Side-chain replacements in a minibinder against anhydro-N-acetylmuramic acid kinase

The target was anhydro-N-acetylmuramic acid kinase from Planctomycetaceae, possibly a single domain of it: MKKLPETERLRLRQMGPSDIDFLCEILSNPEVMRFYPKQYTREEAYEWLDRQMGRYEEFGHGLWLVERKQDGRLVGQAGVVSQKIQGELWLEVGYMIHSQYWKRGFASEAAIACRDYAFNELNVEQVCSLIQPANIASQRVALKNQMKPHRLVQHYDKDHLQYIVQRSDL

The starting design was this 64-residue minibinder: MGRSIEEIQNTLEILKYIIKYLKKQPGEDVDEEDAKEFIKELEKELEEEEEEEEKEIKKEKKKK

Modelled complex:
């Protein structure tokens, strides 16, 4: 099993059933879920958990929980997700930090670590992030991850700006 | 950050277009102050890269 991303302040780990209370809290948070169709119910948080656990089994990666090393608190989730975008297969770096931990650089730190994981452990040549254009905070993270805006795509019936970075850009 | 002047200019152009477009869409919630601050950050980065390029040009002229 590949070693999951770890940074100076953060450790990423797989989600499991024991994490459902954290998932319920973050996925029902209206600030965090601003660019999602709705806040999630507990049942929908279980579906989210099941989806990630299925991704781990099928691909060996997915969204992971982001732990702060200092005190072991969960500050969010981030990871590498297989996506089909306009008929093409991509690895997407995704990140979602709980609003109480925003503006501390955690999203950027986690996203960079996930990008490096994809390059070094999964041996891909490029990764992307799919970001609704109104989500300015996420675009800042993509730019800090050395990404460039590439194109607009439809993803789940919403316009998303596909940011990309290639291994050779680094 | 290691972005070129052209990359920063292209990003600014895309962002300004998208923000202008989103203001016209019903139901889109764009934080205009956050968007303006984001653009200012990139404009500052562009200015810094242009100053660095100007210094390199002066350096190259002195080597000739």
């Amino acid at each position: 099993m590949k070693k999951l991303p770890e940074t100076e302040r953060l450790r990423l780990r797989q989600m499991g059933p024991s994490d459902i209370d954290f998932l319920c809290e973050i996925l029902s948070n209206p600030e965090v879920m601003r660019f999602y169709p709705k806040q999630y119910t507990r049942e929908e948080a279980y579906e989210w958990l099941d989806r990630q656990m299925g991704r781990y089994e099928e691909f060996g990666h997915g969204l992971w929980l982001v732990e702060r090393k200092q005190d072991g608190r969960l500050v969010g989730q981030a990871g590498v997700v297989s996506q089909k975008i306009q008929g093409e297969l991509w690895l997407e770096v995704g990140y979602m930090i709980h609003s109480q931990y925003w503006k501390r650089g955690f999203a950027s730190e986690a996203a960079i670590a996930c990008r490096d994981y994809a390059f070094n452990e999964l041996n891909v040549e490029q990764v992307c992030s799919l970001i609704q254009p109104a989500n300015i905070a996420s675009q800042r993270v993509a730019l800090k991850n050395q990404m460039k805006p590439h194109r607009l795509v439809q993803h789940y019936d919403k316009d998303h700006l596909q940011y990309i970075v290639q291994r050779s850009d680094l | 950050m290691g972005r070129s002047i052209e990359e920063i200019q292209n990003t600014l152009e895309i962002l300004k277009y998208i923000i202008k477009y989103l203001k016209k869409q019903p139901g889109e919630d764009v934080d205009e102050e956050d968007a303006k601050e984001f653009i200012k950050e990139l404009e500052k980065e562009l200015e810094e890269e242009e100053e660095e390029e100007e210094k390199e040009i002066k350096k190259e002229k002195k080597k000739k």

Every structure and outcome here came from computational prediction, and none from the bench.

1. Carrying Thr11→Ser, Val30→Pro and Glu56→Gln, the binder was predicted to be far stronger than the start, and this mutant became the working design. On the binder's first helix, Thr11 had rested against target Pro149, whereas the smaller serine hydrogen-bonded to that proline's backbone. Binder Pro30 only grazed the target, and Gln56 made no lasting contact. The whole pose also shifted, with binder Glu7 trading a salt bridge to target Lys148 for a hydrogen bond to Gln166, so no single replacement could take the credit.

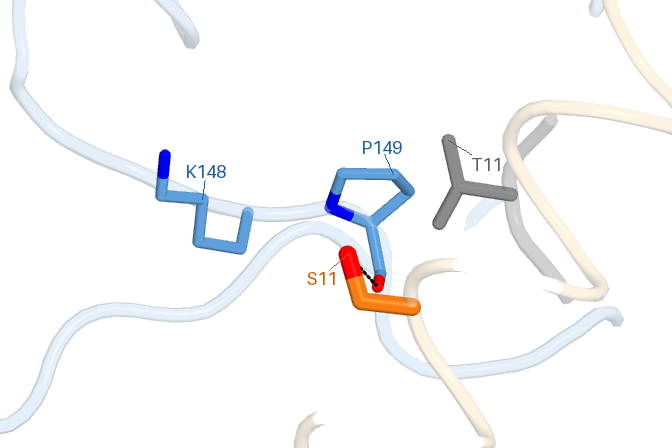
Thr11→Ser near target Lys148 and Pro149, with the old binder overlaid on the new pose (old side chain gray, new orange, target residues blue). Throughout, dashed lines are the polar contacts of just the one model drawn; the description keeps to bonds found in a majority of the models.

2. According to the prediction, Leu15→Lys, Glu41→Asp and Glu45→Leu made the binder worse at holding the target, and the working design stayed unchanged. On the binder's second helix, Asp41 kept the salt bridge to target Arg140, but Leu45 lost the one to Lys148. Binder Lys15 still lay against target Pro149, where a charged side chain may have been less suitable than leucine.

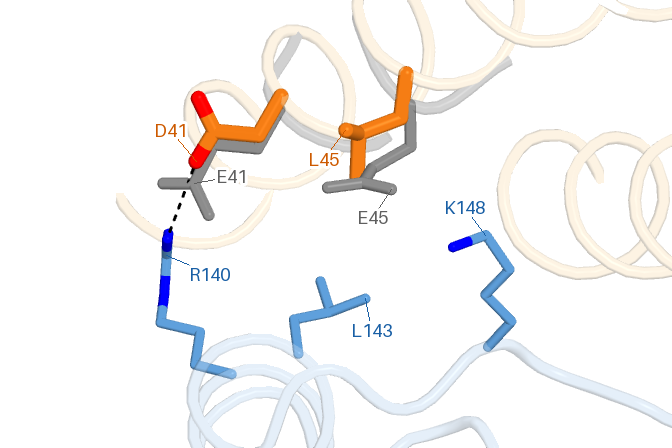
Glu45→Leu and Glu41→Asp beside target Arg140, Leu143 and Lys148.

3. Once Leu15→Lys, Ile18→Val and Glu41→Lys were made, the binder was expected to grip far more loosely than the working design. Its Lys15 sat near the similarly charged target Lys148, its shorter Val18 no longer reached target Pro149, and its Lys41 gave up the salt bridge to target Arg140. Adding positive charge opposite this basic surface probably contributed.

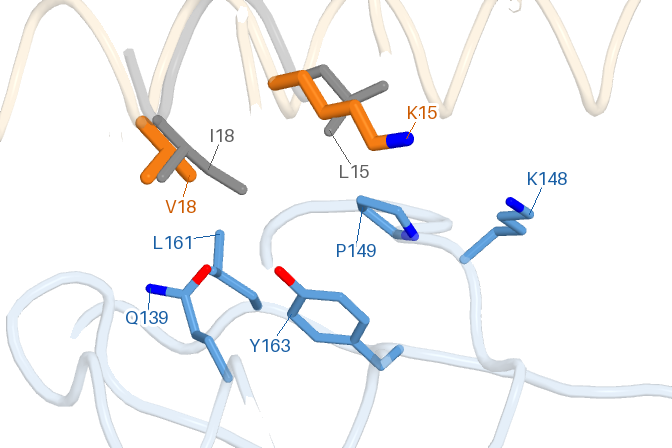
Ile18→Val and Leu15→Lys near target Lys148, Pro149 and Leu161.

4. With Leu15→Phe, Ile18→Arg and Tyr21→Phe, the mutant was modelled as a much weaker binder. Its Phe15 touched more of the target than leucine had. However, its Arg18 left isoleucine's nonpolar site on target Pro149 and Leu161 to hydrogen-bond with the backbone of Pro133, and its Phe21 lost tyrosine's contact with target Pro133 and Ala134. Those losses may have outweighed the added packing.

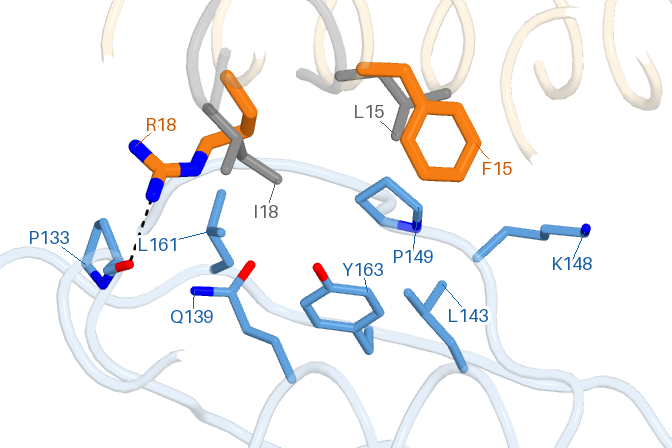
Ile18→Arg and Leu15→Phe among target Pro133, Leu143, Pro149 and Leu161.

5. The prediction was that Tyr17→Ile, Tyr21→Trp, Ala35→Tyr and Glu45→Phe weakened the binder's hold. Its Tyr17 had spanned target Pro133, Leu152 and Leu161, while isoleucine merely brushed Leu152. Binder Trp21 kept the old contacts and Tyr35 leaned on target Ile136, but Phe45 could form no salt bridge with target Lys148. Losing the broad ring at position 17 was one plausible cost.

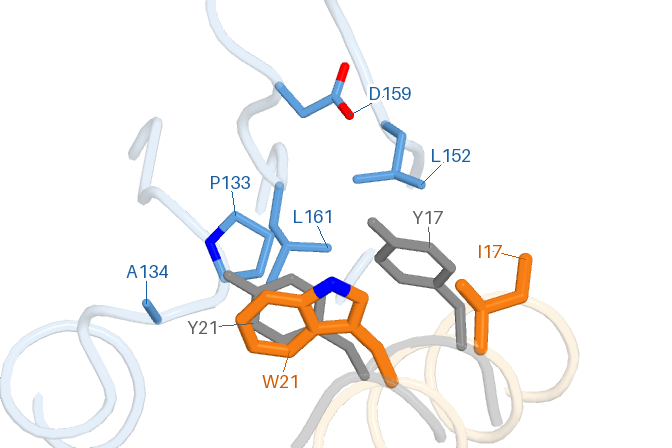
Tyr21→Trp and Tyr17→Ile near target Pro133, Ala134, Leu152 and Leu161.

6. After Ser11→Ala, Phe38→Val and Leu42→Asn, the computed grip was far looser, and the binder could not be placed reliably. In the working design, Phe38 had reached from the second helix across target Ile136, Gln139, Arg140 and Leu143, a patch that valine was probably too small to cover. Alanine also lacked the hydroxyl that had bonded to target Pro149.

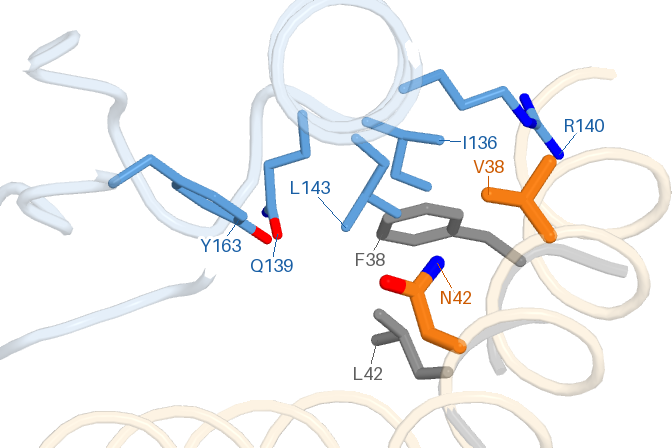
Phe38→Val and Leu42→Asn, overlaid on the earlier pose, with target Ile136, Gln139, Arg140 and Leu143.

7. Carrying Asn10→Met, Tyr17→Val, Ile18→Gln and Glu41→Leu, the binder was predicted to be far weaker. No dependable pose emerged, so only the old contacts offered clues. Binder Tyr17 and Ile18 had both covered target Leu161, and Glu41 had paired with target Arg140, suggesting that packing and charge pairing suffered together.

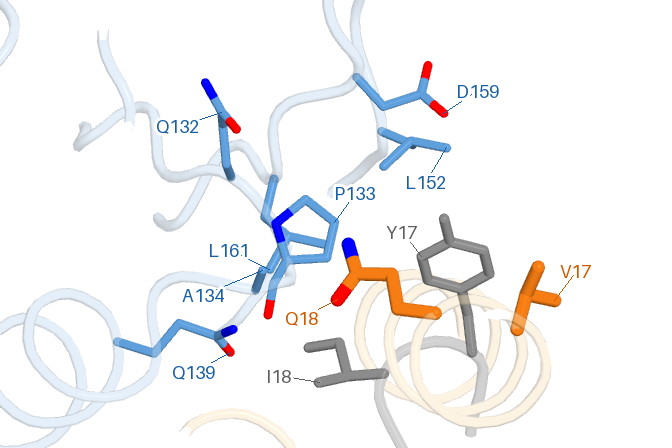
Ile18→Gln and Tyr17→Val, overlaid on the earlier pose, near target Pro133, Leu152 and Leu161.

8. According to the prediction, Asn10→Ser, Asp34→Trp and Leu42→Trp made the binder much worse at holding the target, leaving its placement uncertain. Its Asp34 had formed a salt bridge with target Arg140, which tryptophan could not supply. The two bulky rings may also have crowded the second helix against the target.

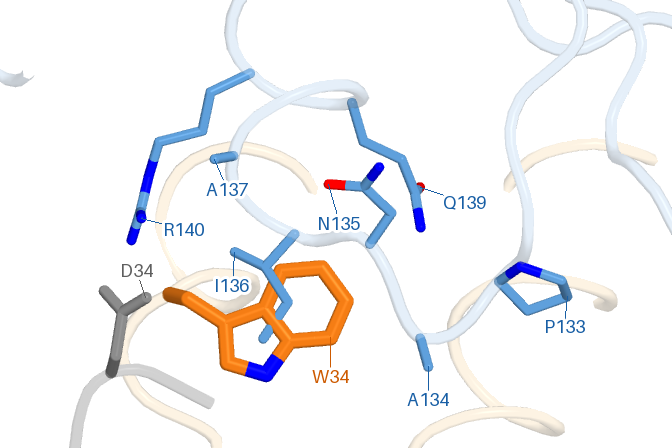
Asp34→Trp, overlaid on the earlier pose, beside target Ile136 and Arg140.

9. Once Ile8→Pro, Asp29→Leu and Lys55→Glu were made, the expected grip was far looser. Leu29, in the binder's loop, gained contact with target Ile136, while binder positions 8 and 55 made no lasting contact before or after. Proline may have disturbed the first helix, since nearby Glu7 lost its hydrogen bond to target Gln166.

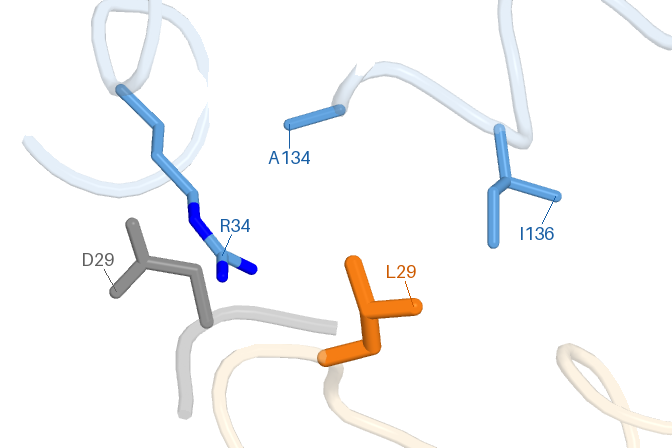
Asp29→Leu near target Arg34, Ala134 and Ile136.

10. With Ile14→Val, Leu15→Asp, Phe38→Tyr and Glu49→Lys, the mutant was computed to be a far weaker binder. Its Tyr38 gained hydrogen bonds to target Gln139 and Tyr163 but lost Leu143. Binder Val14 kept its contacts, Asp15 scarcely reached target Pro149, and Lys49 left target Lys148. The new hydrogen bonds apparently could not offset the lost packing.

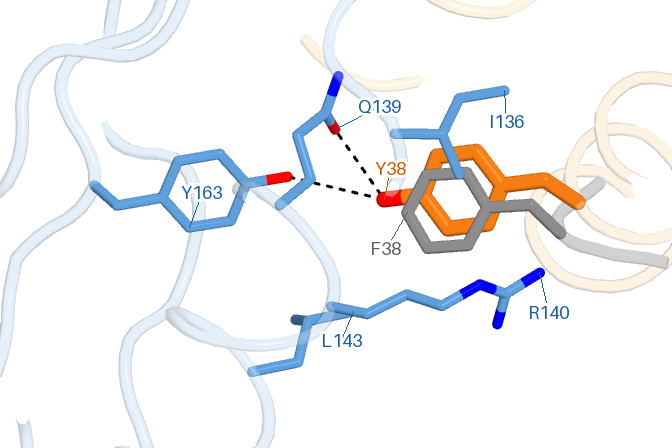
Phe38→Tyr among target Ile136, Gln139, Arg140, Leu143 and Tyr163.

11. In the prediction, Glu7→Asp, Phe38→Arg and Glu49→Val greatly weakened the hold, and no trustworthy complex formed. Arginine put a charge where the binder's phenyl ring had lain against target Ile136, Leu143 and the positive Arg140, a likely mismatch. The other replacements altered residues that had touched target Gln166 and Lys148.

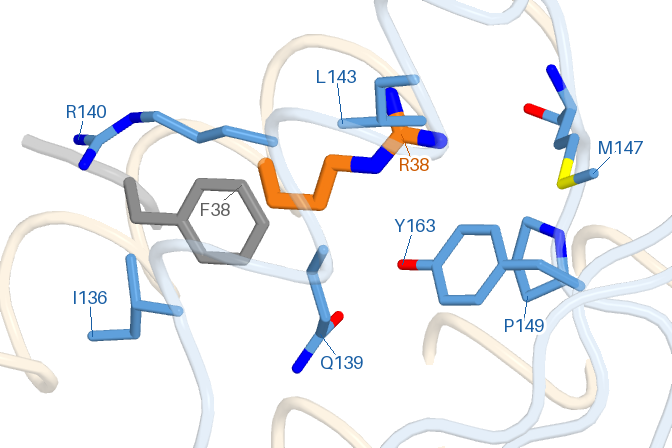
Phe38→Arg, overlaid on the earlier pose, among target Ile136, Arg140 and Leu143.

12. After Leu15→Gln, Tyr17→Trp and Ile18→Ala, the binder was predicted to grip far more loosely, with no settled position on the target. The three original side chains had together covered target Pro133, Pro149, Leu152 and Leu161. Making one polar, one larger and one much smaller probably spoiled that nonpolar fit.

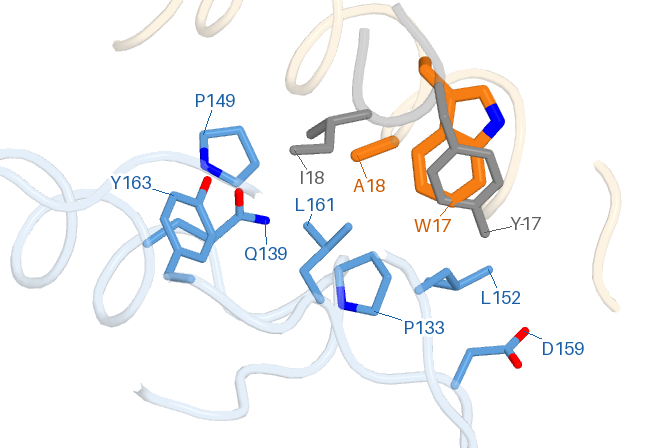
Tyr17→Trp and Ile18→Ala near target Pro133, Pro149, Leu152 and Leu161.

13. Carrying Arg3→His, Tyr21→Ile and Asp34→Trp, the binder was modelled as far weaker, and its pose was unreliable. Its Tyr21 had rested on target Pro133 and Ala134, and its Asp34 had paired with target Arg140. Tryptophan at binder position 34 had now accompanied two large setbacks, though never alone.

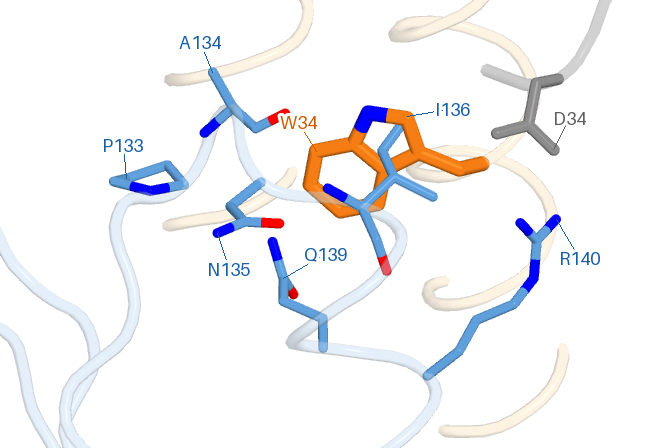
Asp34→Trp, overlaid on the earlier pose, near target Ile136, Gln139 and Arg140.

14. According to the prediction, Ile18→Met, Pro30→Leu and Glu37→Leu made the binder far worse at holding the target. Its position 18 moved from target Pro149 and Leu161 to Pro133 and Leu152, while its Leu30 met target Ala134 and Ile136 and its Leu37 stayed peripheral. The pose shifted, and binder Arg3 and Glu7 resumed their starting contacts, suggesting a partial return to the less favorable initial arrangement.

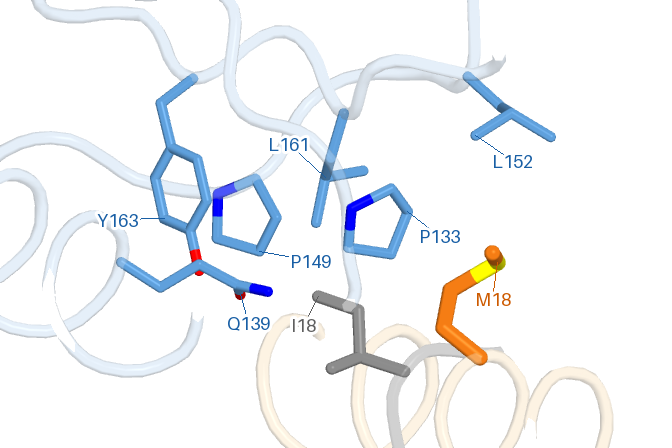
Ile18→Met among target Pro133, Pro149, Leu152 and Leu161.

15. Once Arg3→Glu, Asp34→Ser, Glu37→Asp and Glu41→Gln were made, the binder was expected to grip more loosely. Near its N-terminus, Glu3 turned a like-charge encounter with target Lys148 into a salt bridge. However, both salt bridges to target Arg140 disappeared, and the hydrogen bonds from binder Ser34 were perhaps an inadequate substitute.

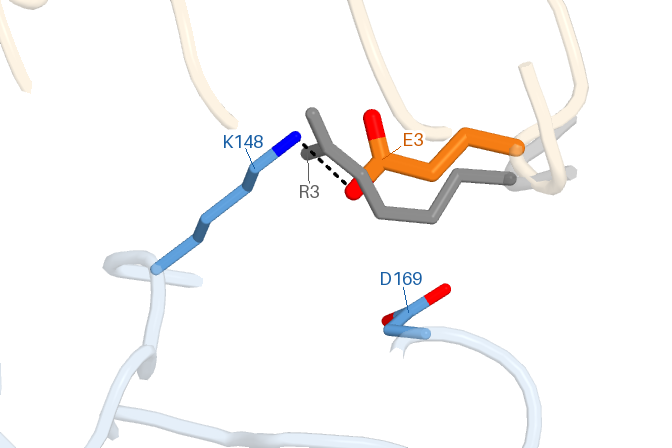
Arg3→Glu beside target Lys148 and Asp169.

16. With Asn10→Phe, Tyr17→Arg and Leu22→Phe, the mutant was predicted to be much weaker and had no well-defined pose. Binder Asn10 had been marginal, but Leu22 had touched target Ile136, and Tyr17 had covered a nonpolar patch around target Leu152. Arginine probably suited that patch poorly, although the added rings could also have interfered.

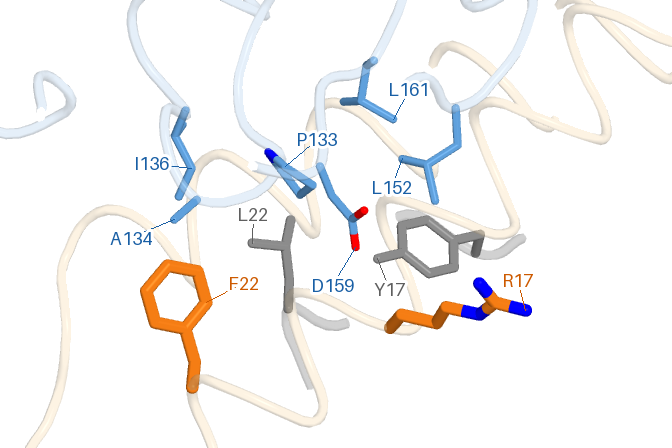
Tyr17→Arg and Leu22→Phe, overlaid on the earlier pose, near target Pro133, Ile136, Leu152 and Leu161.

17. The prediction was that Ile14→Met, Pro26→Ile, Asp29→Phe and Glu45→Leu made the binder better at holding the target, and all four entered the working design. Its Ile14 had touched target Pro149 and Arg151, and the longer, flexible methionine added His150 and Leu152. Binder Asp29 had only skimmed target Arg34, whereas phenylalanine settled on target Ala134 and Ile136. Binder Ile26 made no lasting contact, and Leu45 lay against target Lys148 without the former salt bridge. Wider packing at positions 14 and 29 plausibly explained the gain, but neither replacement was tested alone.

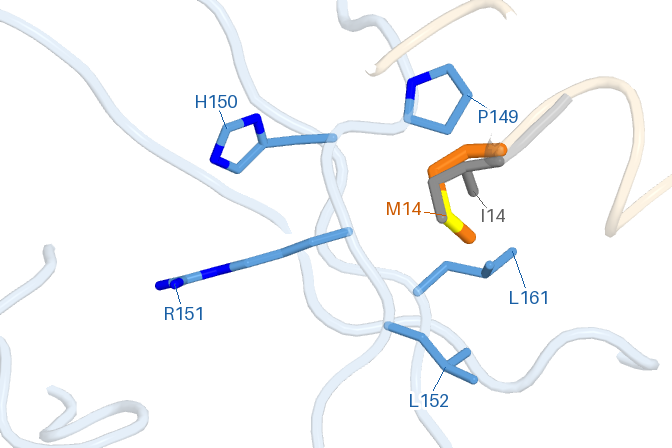
Ile14→Met against target Pro149, His150, Arg151 and Leu152.

The best design overall combined the replacements of mutants 1 and 17 and was predicted to bind far better than the start, with a confidently modelled interface: MGRSIEEIQNSLEMLKYIIKYLKKQIGEFPDEEDAKEFIKELEKLLEEEEEEEEKQIKKEKKKK

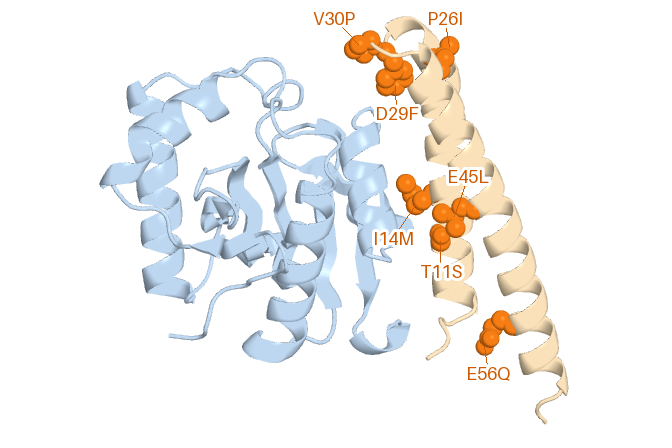
The whole final complex, with the target pale blue, the binder pale orange and side chains that differ from the start as orange spheres.

The predictions favored a binder that covered the target's nonpolar patches with hydrophobic and aromatic side chains. On the first helix, that meant Met14, Leu15 and Ile18 around target Pro149, Tyr17 on target Leu152 and Leu161, and Tyr21 on target Pro133 and Ala134. Binder Leu22, Phe29 and Phe38 gathered around target Ile136, with Phe38 extending to target Leu143. Acidic side chains were favored opposite the basic ones: binder Asp34 and Glu41 for target Arg140, and binder Glu49 for target Lys148. The salt bridge from binder position 45 appeared dispensable.

The predictions disfavored mutants with polar or charged side chains at binder position 15, substitutes for Tyr17, Ile18, Tyr21 or Phe38, loss of the acids facing target Arg140, or proline early in the first helix. Because replacements always came in groups, each of these preferences remained an inference.